A minibinder for a Kaiserbacteria FAD-binding protein

We start with a helical minibinder of 78 residues, set against an FAD-binding FR-type domain-containing protein from Candidatus Kaiserbacteria.

The starting design is: MSEYEGLSPEEKKAKLDELGEKLYETLKKGFEEGIEQELSPEARELAKEILRKFPDPEAEKVIKKSIREFIIEELEKQ

The target is: MQIEFQEYVVCGVISEVSGVATLMLTKEDGTVPPFVPGQYVNIFFPETRTSEGKAYSISSAPSESTLSITVRAIGEFSNRLCSMRPGDTVRASLPYGFFYPEADDSELVMLAAGIGIAPFRSMIRHIAKYTLSRRLALFHSVRTLSDAIFLEECTELRQKFPNFSLTHFVTRDAEVQNEYVIPHRIEPTDILSRVSDVSRAEFLICGSISFTRDMWRGLRKAGVNEEKLYTEAFFSH

Backbone model:
């Protein structure tokens, strides 16, 4: 079975938080492929078997000049990605996946755990490029604020756009609490109390398998229509 | 496309539901074979076929539902 892939050049590497880097990629001709925010690519090294490629959500908007992926260094594959430098090359599949909302004008409720924020960065940068008339709510569950990927970027958007809300849930920073930082694990009631119209909102959930399952089941139990719930789970490094 | 163009709305829905079940089983097969990505190559090709044969929002809903059910129900054993 043959997997279609293209050659990419690393144009830049950004150290986000400890153990997390964003790689900025272009094809050899300096272009990026078209994609829908929420899609991912499979990354390969020359020695990687085609069935063994690793999936990474695209963390840039389609209009950007580079295609970005955001990688947590956990194992050998991801550590190699995080060690790459401008000029290095990788292979990647065409963009694929179905983690995106159906409507283009609904309130979007984005529920992220850890690195699960990556596809939401793509969505936020796409939707809120110049102005923001759509309501976006990002809930990010992390251990501590120092682990919160894209914290400064998202905080600036919160300050710039009244329609963008940002709430962090932290499990190990019990002494830090304000209207934007809540020192406990996220629960469905925390989400629903902050959504303007639950019946019209679309809920996107991305994180570990357990986070994704718990949030989906909790929101369903609380009455959210399953056709308004979208899930993505990372089960590879 | 021709094999599905003469179907009633009810027949198209039933066929689409059948393809959704096939996609779920394909996802399960890929996971059992140790594939570490949500959509194995086989699942990607089946999803493309579904969209080609039913190029409308109902096909995407079926695909999304099958993927979600796989994540929620089959992967909980992890």
């Amino acid at each position: 079975m043959q997997i279609e892939f293209q050659e990419y050049v690393v144009c830049g590497v950004i150290s986000e938080v400890s153990g997390v880097a964003t790689l900025m990629l272009t094809k050899e001709d300096g272009t990026v492929p078209p994609f829908v925010p929420g899609q991912y690519v499979n990354i390969f090294f020359p020695e990687t078997r085609t069935s063994e490629g690793k999936a990474y959500s695209i963390s840039s908007a389609p209009s950007e000049s580079t295609l970005s992926i955001t990688v947590r260094a956990i194992g050998e594959f991801s550590n190699r990605l995080c060690s790459m430098r401008p000029g290095d090359t990788v292979r990647a599949s065409l963009p694929y996946g179905f983690f995106y909302p159906e409507a283009d004008d609904s309130e979007l409720v984005m529920l992220a755990a850890g690195i699960g924020i990556a596809p939401f960065r793509s969505m936020i940068r796409h939707i809120a490029k110049y102005t923001l008339s759509r309501r976006l709510a990002l809930f990010h569950s992390v251990r501590t604020l120092s682990d919160a990927i894209f914290l400064e970027e998202c905080t600036e958007l919160r300050q710039k756009f009244p329609n963008f809300s940002l709430t962090h849930f932290v499990t190990r920073d019990a002494e830090v609490q304000n209207e934007y930082v809540i020192p406990h694990r996220i629960e469905p009631t925390d989400i629903l109390s902050r959504v303007s119209d639950v019946s019209r909102a679309e809920f996107l959930i991305c994180g570990s398998i357990s986070f994704t399952r718990d949030m989906w089941r909790g929101l369903r139990k609380a009455g959210v229509n399953e056709e308004k719930l979208y899930t993505e789970a990372f089960f590879s490094h | 496309m021709s094999e599905y163009e003469g179907l009633s709305p009810e027949e198209k829905k039933a066929k689409l539901d059948e393809l959704g079940e096939k996609l779920y089983e394909t996802l399960k097969k890929g996971f059992e074979e140790g594939i570490e990505q949500e959509l194995s190559p086989e699942a990607r090709e089946l999803a493309k076929e579904i969209l080609r044969k039913f190029p409308d929002p109902e096909a995407e809903k079926v695909i999304k539902k099958s993927i979600r059910e796989f994540i929620i129900e089959e992967l909980e054993k992890q």

All structures, and all verdicts on whether binding rises, falls or holds, are computed rather than measured.

The binder's second and third helices gather Ala47, Leu51, Ile63, Lys64 and Ile67 around the target's Phe98. The third helix continues past the target's Trp216, while the binder loop from Glu36 to Leu39 reaches the target's Asn42, Tyr96 and Phe235.

In the first trial, phenylalanine in place of Leu39 presumably makes the binder superior to the starting design. This loop residue rests against the target's Tyr96 and Phe98 before and after, so a ring may simply suit those aromatic neighbours better. The edit is kept.

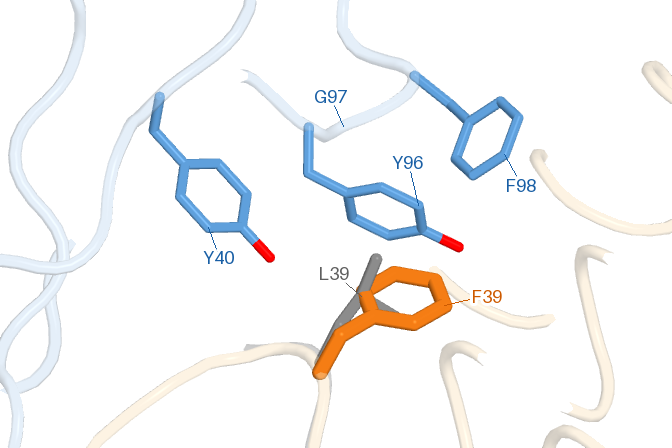
Phenylalanine in place of Leu39 near the target's Tyr96 and Phe98, with the old side chain gray, the new one orange and target residues blue. Only one of the repeated predictions is pictured each time, with dashes for its possible hydrogen bonds; the description keeps to bonds found in a majority of the models.

For phenylalanine in place of Ile63, the prediction is binding much weaker than in the best design so far. The isoleucine, on the third helix, meets the target's Phe98, and the variant cannot be placed reliably on the target. A ring is probably too bulky here, and Ile63 stays.

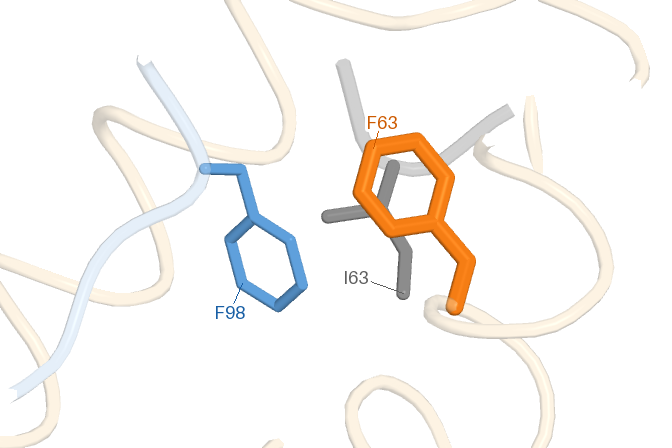
Phenylalanine in place of Ile63, laid onto the earlier pose beside the target's Phe98.

Next comes a variant with methionine in place of Gln37 and asparagine in place of Ser40, and its predicted binding is stronger. Gln37 had hydrogen bonds to the target's Asn42 and Thr50, whereas neither new loop residue makes a lasting contact. However, the binder's Glu38 gains backbone hydrogen bonds to the target's Tyr40 and Asn42 and escapes the like charge of the target's Glu232. That resettling may outweigh a lost salt bridge from binder Glu36 to target Lys54. Both edits go forward, with their shares unknown.

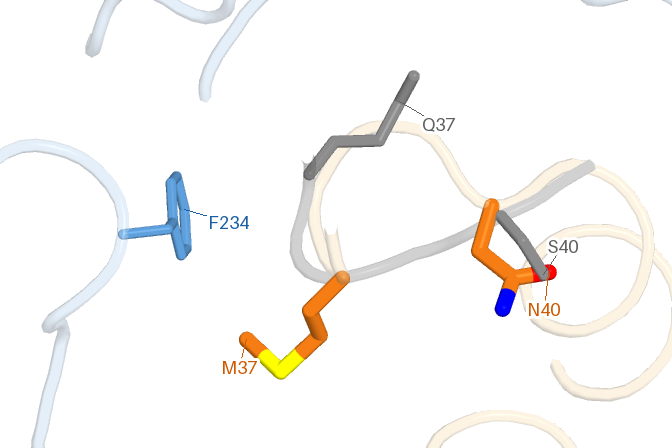
Methionine in place of Gln37 and asparagine in place of Ser40 near the target's Phe234, with the old binder laid onto the new pose.

Were the binder to take serine in place of Arg44 and leucine in place of Lys64, we would expect a large loss of binding. Arg44, on the second helix, lies against the target's Ile3 and Tyr96 and hydrogen-bonds to its Asn42. Lys64 lies along the target's Phe98 and Tyr100, bonding to the latter's backbone. Serine lacks the reach and leucine the polar tip, and either could explain why no dependable pose emerges. Both are dropped.

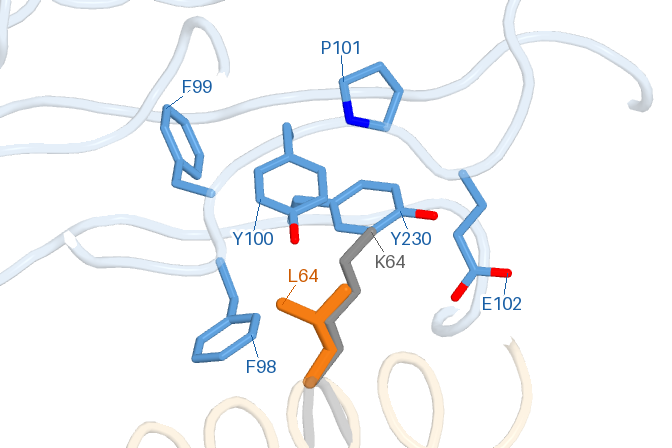
Leucine in place of Lys64, laid onto the earlier pose by the target's Phe98, Tyr100 and Tyr230.

Putting lysine in place of Ile67 and proline in place of Ile71 sharply reduces predicted affinity. These third-helix isoleucines touch the target's Phe98 and Thr231 respectively, and the variant finds no convincing placement. Burying a charge and interrupting a helix are both plausible causes. Neither edit is kept.

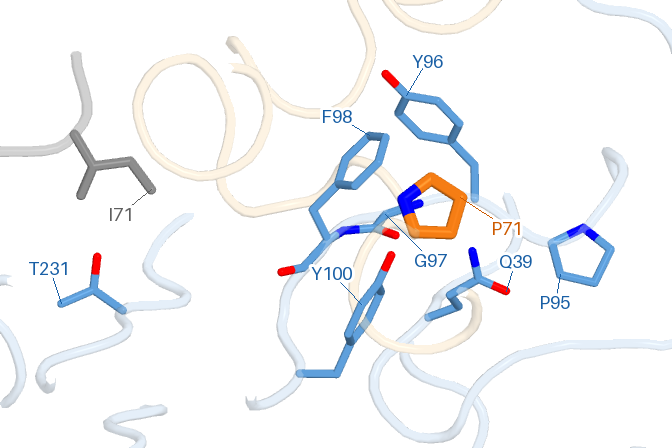
Proline in place of Ile71, laid onto the earlier pose with the target's Phe98 and Thr231.

Consider isoleucine in place of Leu75. Relative to the best design so far, modelled affinity is raised. Near the end of the third helix, the new side chain still meets the target's Ile209, Thr212 and Arg213, and adds Phe235. The binder's loop also gains contacts with the target's Phe235 and Ser236. Branching closer to the backbone seems to fit this surface, and we keep it.

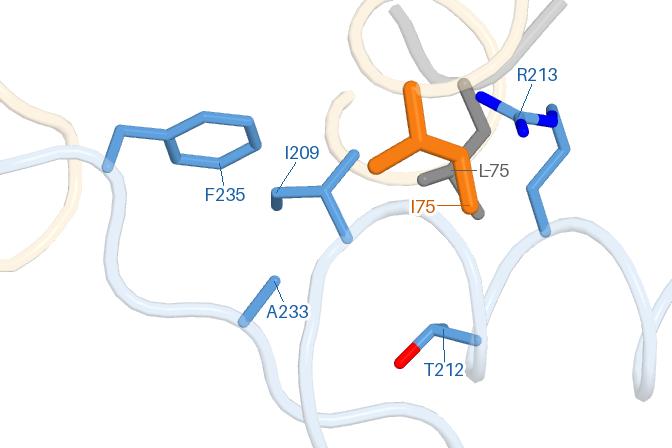
Isoleucine in place of Leu75 among the target's Ile209, Thr212, Arg213 and Phe235.

Arginine in place of Gln78 presumably makes the binder far inferior to the best design so far. This terminal residue only grazes the target's Ile209, Arg213 and Phe235. With arginine it leaves Phe235, as does the binder's Glu36. Repulsion from the target's Arg213 may contribute, but such light contacts hardly explain so large an effect. Gln78 stays.

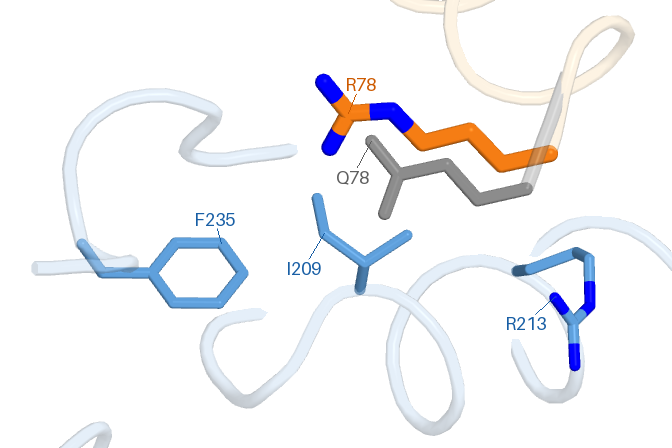
Arginine in place of Gln78 near the target's Ile209, Arg213 and Phe235.

With glutamine in place of Arg44, the computed verdict is greatly weakened binding. Glutamine still leans on the target's Tyr96 but loses the hydrogen bond to its Asn42, and the binder's Glu38 loses bonds to the target's Asn42 and Phe235. Arginine's reach may help hold this polar network together, and the edit is discarded.

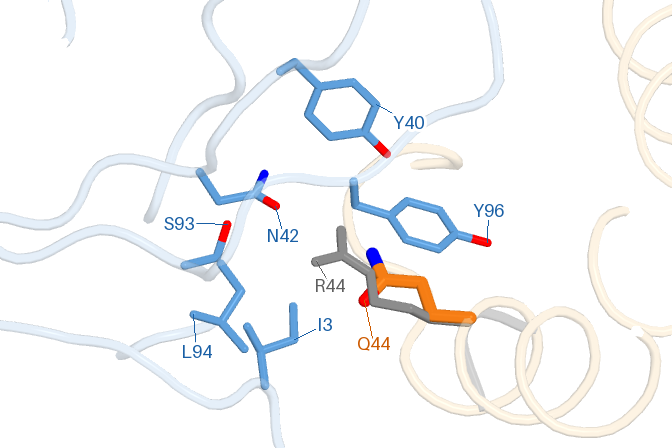
Glutamine in place of Arg44 near the target's Asn42 and Tyr96.

Now we assess tryptophan in place of Leu51 together with methionine in place of Lys61, and predicted binding is far weaker. Leu51 sits against the target's Phe98, and Lys61 against its acidic Glu102. The variant has no trustworthy pose, perhaps through crowding at Phe98, the loss of a complementary charge, or both. We keep neither.

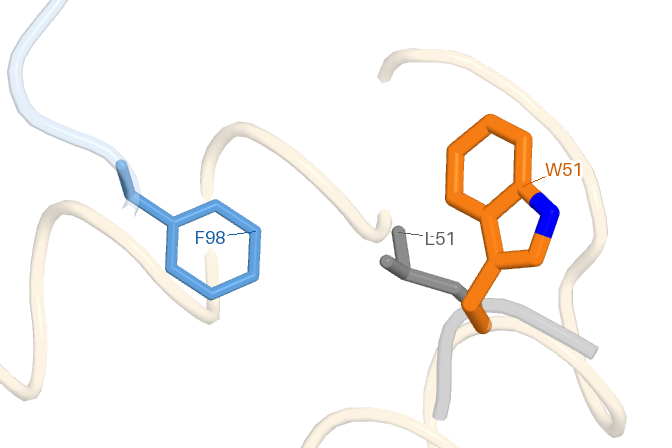
Tryptophan in place of Leu51, laid onto the earlier pose beside the target's Phe98.

Were the binder to take tyrosine in place of Phe54 and arginine in place of Lys65, the expected result would be improved binding. Loop position 54 makes no persistent contact either way. On the third helix, Arg65 brushes the target's Glu227, which the lysine did not, and the binder's Arg68 gains a salt bridge to that glutamate. Better charge pairing is a reasonable reading, though neither edit is tested alone. Both are carried forward.

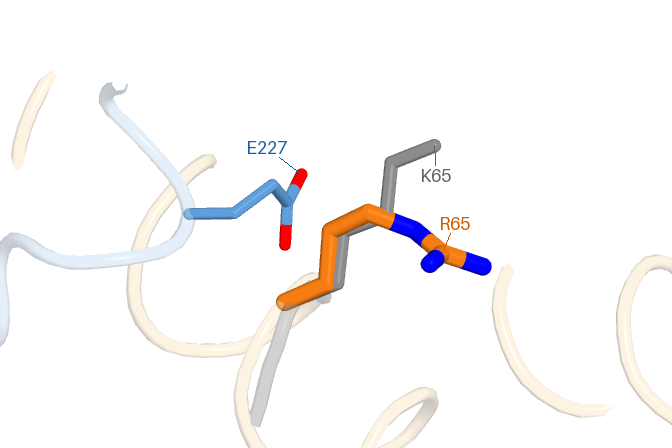
Arginine in place of Lys65 near the target's Glu227.

Leucine in place of Ile72 reduces predicted affinity. Either side chain reaches from the third helix to the target's Trp216, but the binder's Glu76 no longer rests on the target's Arg213, while binder Ile71 picks up target Phe235. These shifts give no clear explanation. Ile72 stays.

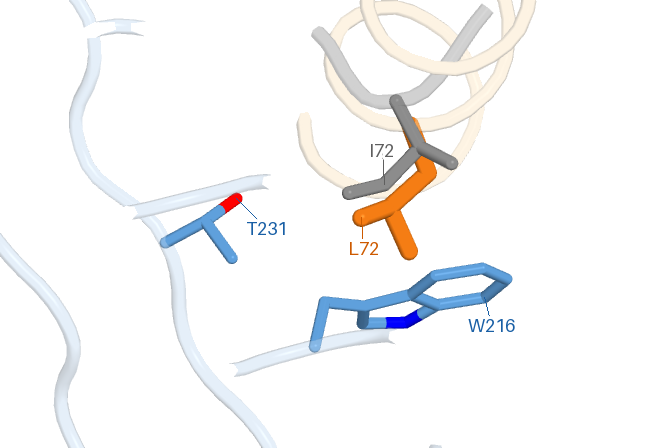
Leucine in place of Ile72 by the target's Trp216 and Thr231.

Consider tryptophan in place of Phe31 and glycine in place of Ala47. Computed affinity is greatly lowered. On the first helix, tryptophan extends the contact with the target's Phe235 to Ser236 and His237. But glycine gives up alanine's hold on the target's Phe98, and the binder's Glu38 loses hydrogen bonds to the target's tail. Glycine may loosen the second helix, or tryptophan may displace the loop. Both are set aside.

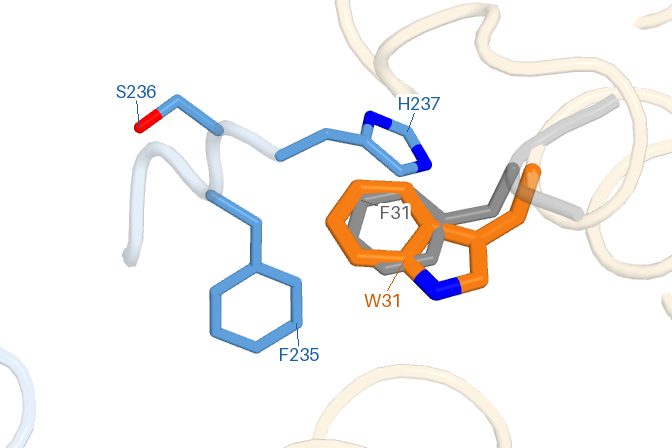
Tryptophan in place of Phe31 by the target's Phe235, Ser236 and His237.

Lysine in place of Arg68, with arginine in place of Glu76, presumably leaves the binder far inferior to the best design so far. Lysine trades the salt bridge to the target's Glu227 for hydrogen bonds to nearby target backbone. Arg76 settles on the target's Trp216, without glutamate's salt bridge to its Arg217. The third helix probably needs its charges matched to the target's, and the pair is dropped.

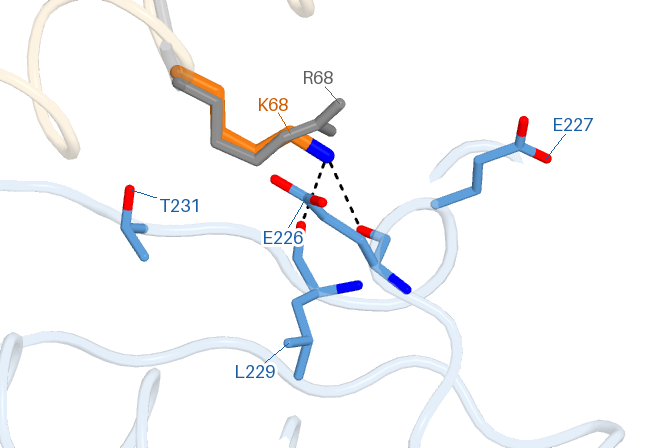
Lysine in place of Arg68 near the target's Glu226, Glu227 and Leu229.

For tryptophan in place of Arg44, the prediction is much weakened binding. The ring covers the target's Ile3, Tyr40, Asn42 and Tyr96 and hydrogen-bonds to Tyr40, but the bond to Asn42 disappears, as it does with glutamine. Broader contact apparently cannot replace it, so Arg44 remains.

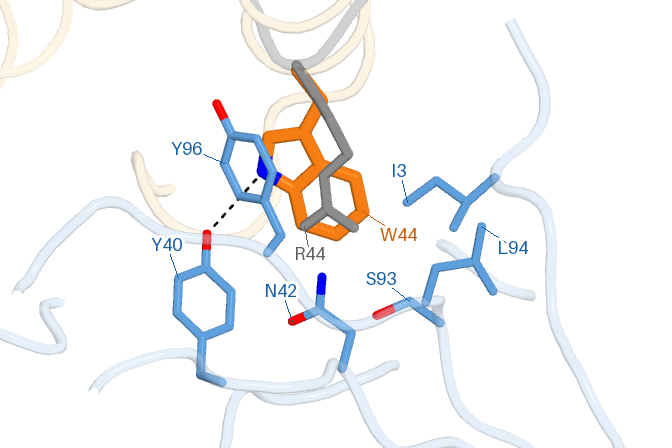
Tryptophan in place of Arg44 among the target's Ile3, Tyr40, Asn42 and Tyr96.

Putting alanine in place of Phe70 and valine in place of Ile72 greatly reduces modelled affinity. Alanine loses a glancing contact with the target's Phe235, valine still meets its Trp216, and the binder's Glu38 loses its bonds to the target's Ser236. The smaller side chains may support the third helix less well, though we cannot separate their effects. Neither is kept.

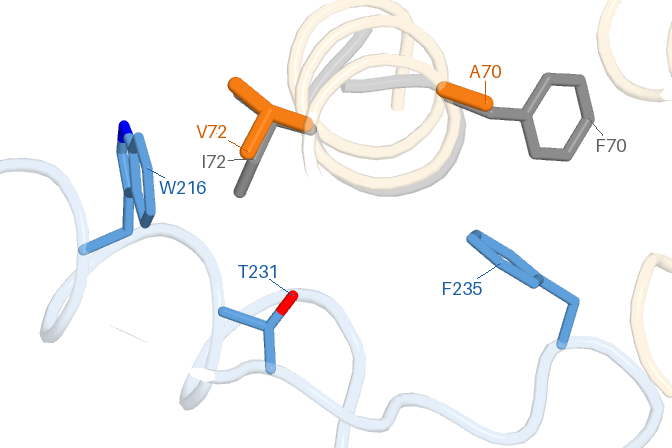
Valine in place of Ile72 and alanine in place of Phe70 near the target's Trp216, Thr231 and Phe235.

The best design overall carries Met37, Phe39, Asn40, Tyr54, Arg65 and Ile75. It is predicted to bind far better than the start, with a confidently modelled interface.

Its sequence is: MSEYEGLSPEEKKAKLDELGEKLYETLKKGFEEGIEMEFNPEARELAKEILRKYPDPEAEKVIKRSIREFIIEEIEKQ

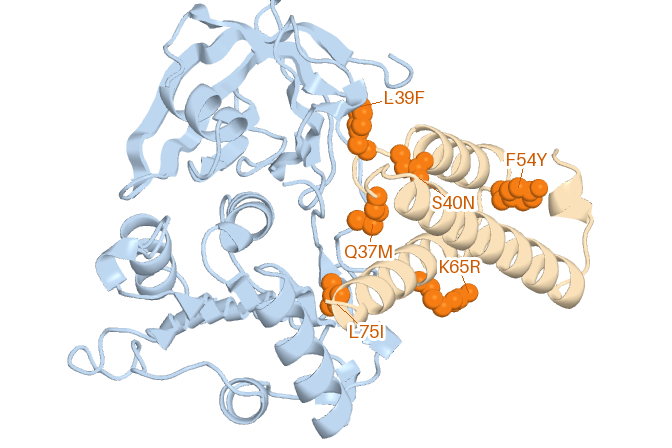
The whole final complex, with the target pale blue, the binder pale orange and side chains that differ from the start as orange spheres.

So what does this target want? The predictions favor aliphatic side chains at binder positions 47, 51, 63 and 67 around the target's Phe98, with Lys64 alongside bonding to target backbone. They favor the binder's Arg44 and Glu38 hydrogen-bonding to the target's Asn42, and phenylalanine at binder position 39, which ends up against the target's Ile3, Phe44 and Thr50. Along the third helix they favor isoleucines at 72 and 75, against the target's Trp216 and Ile209, and complementary charges, with binder Lys61, Arg68 and Glu76 facing target Glu102, Glu227 and Arg217.

They argue against replacing the binder's Arg44, or putting a ring at its position 63 or arginine at 78. Less certainly, since those edits came in pairs, they also disfavor charge or further bulk beside the target's Phe98, broken salt bridges, smaller side chains at binder positions 70 and 72, and proline or glycine within the contacting helices.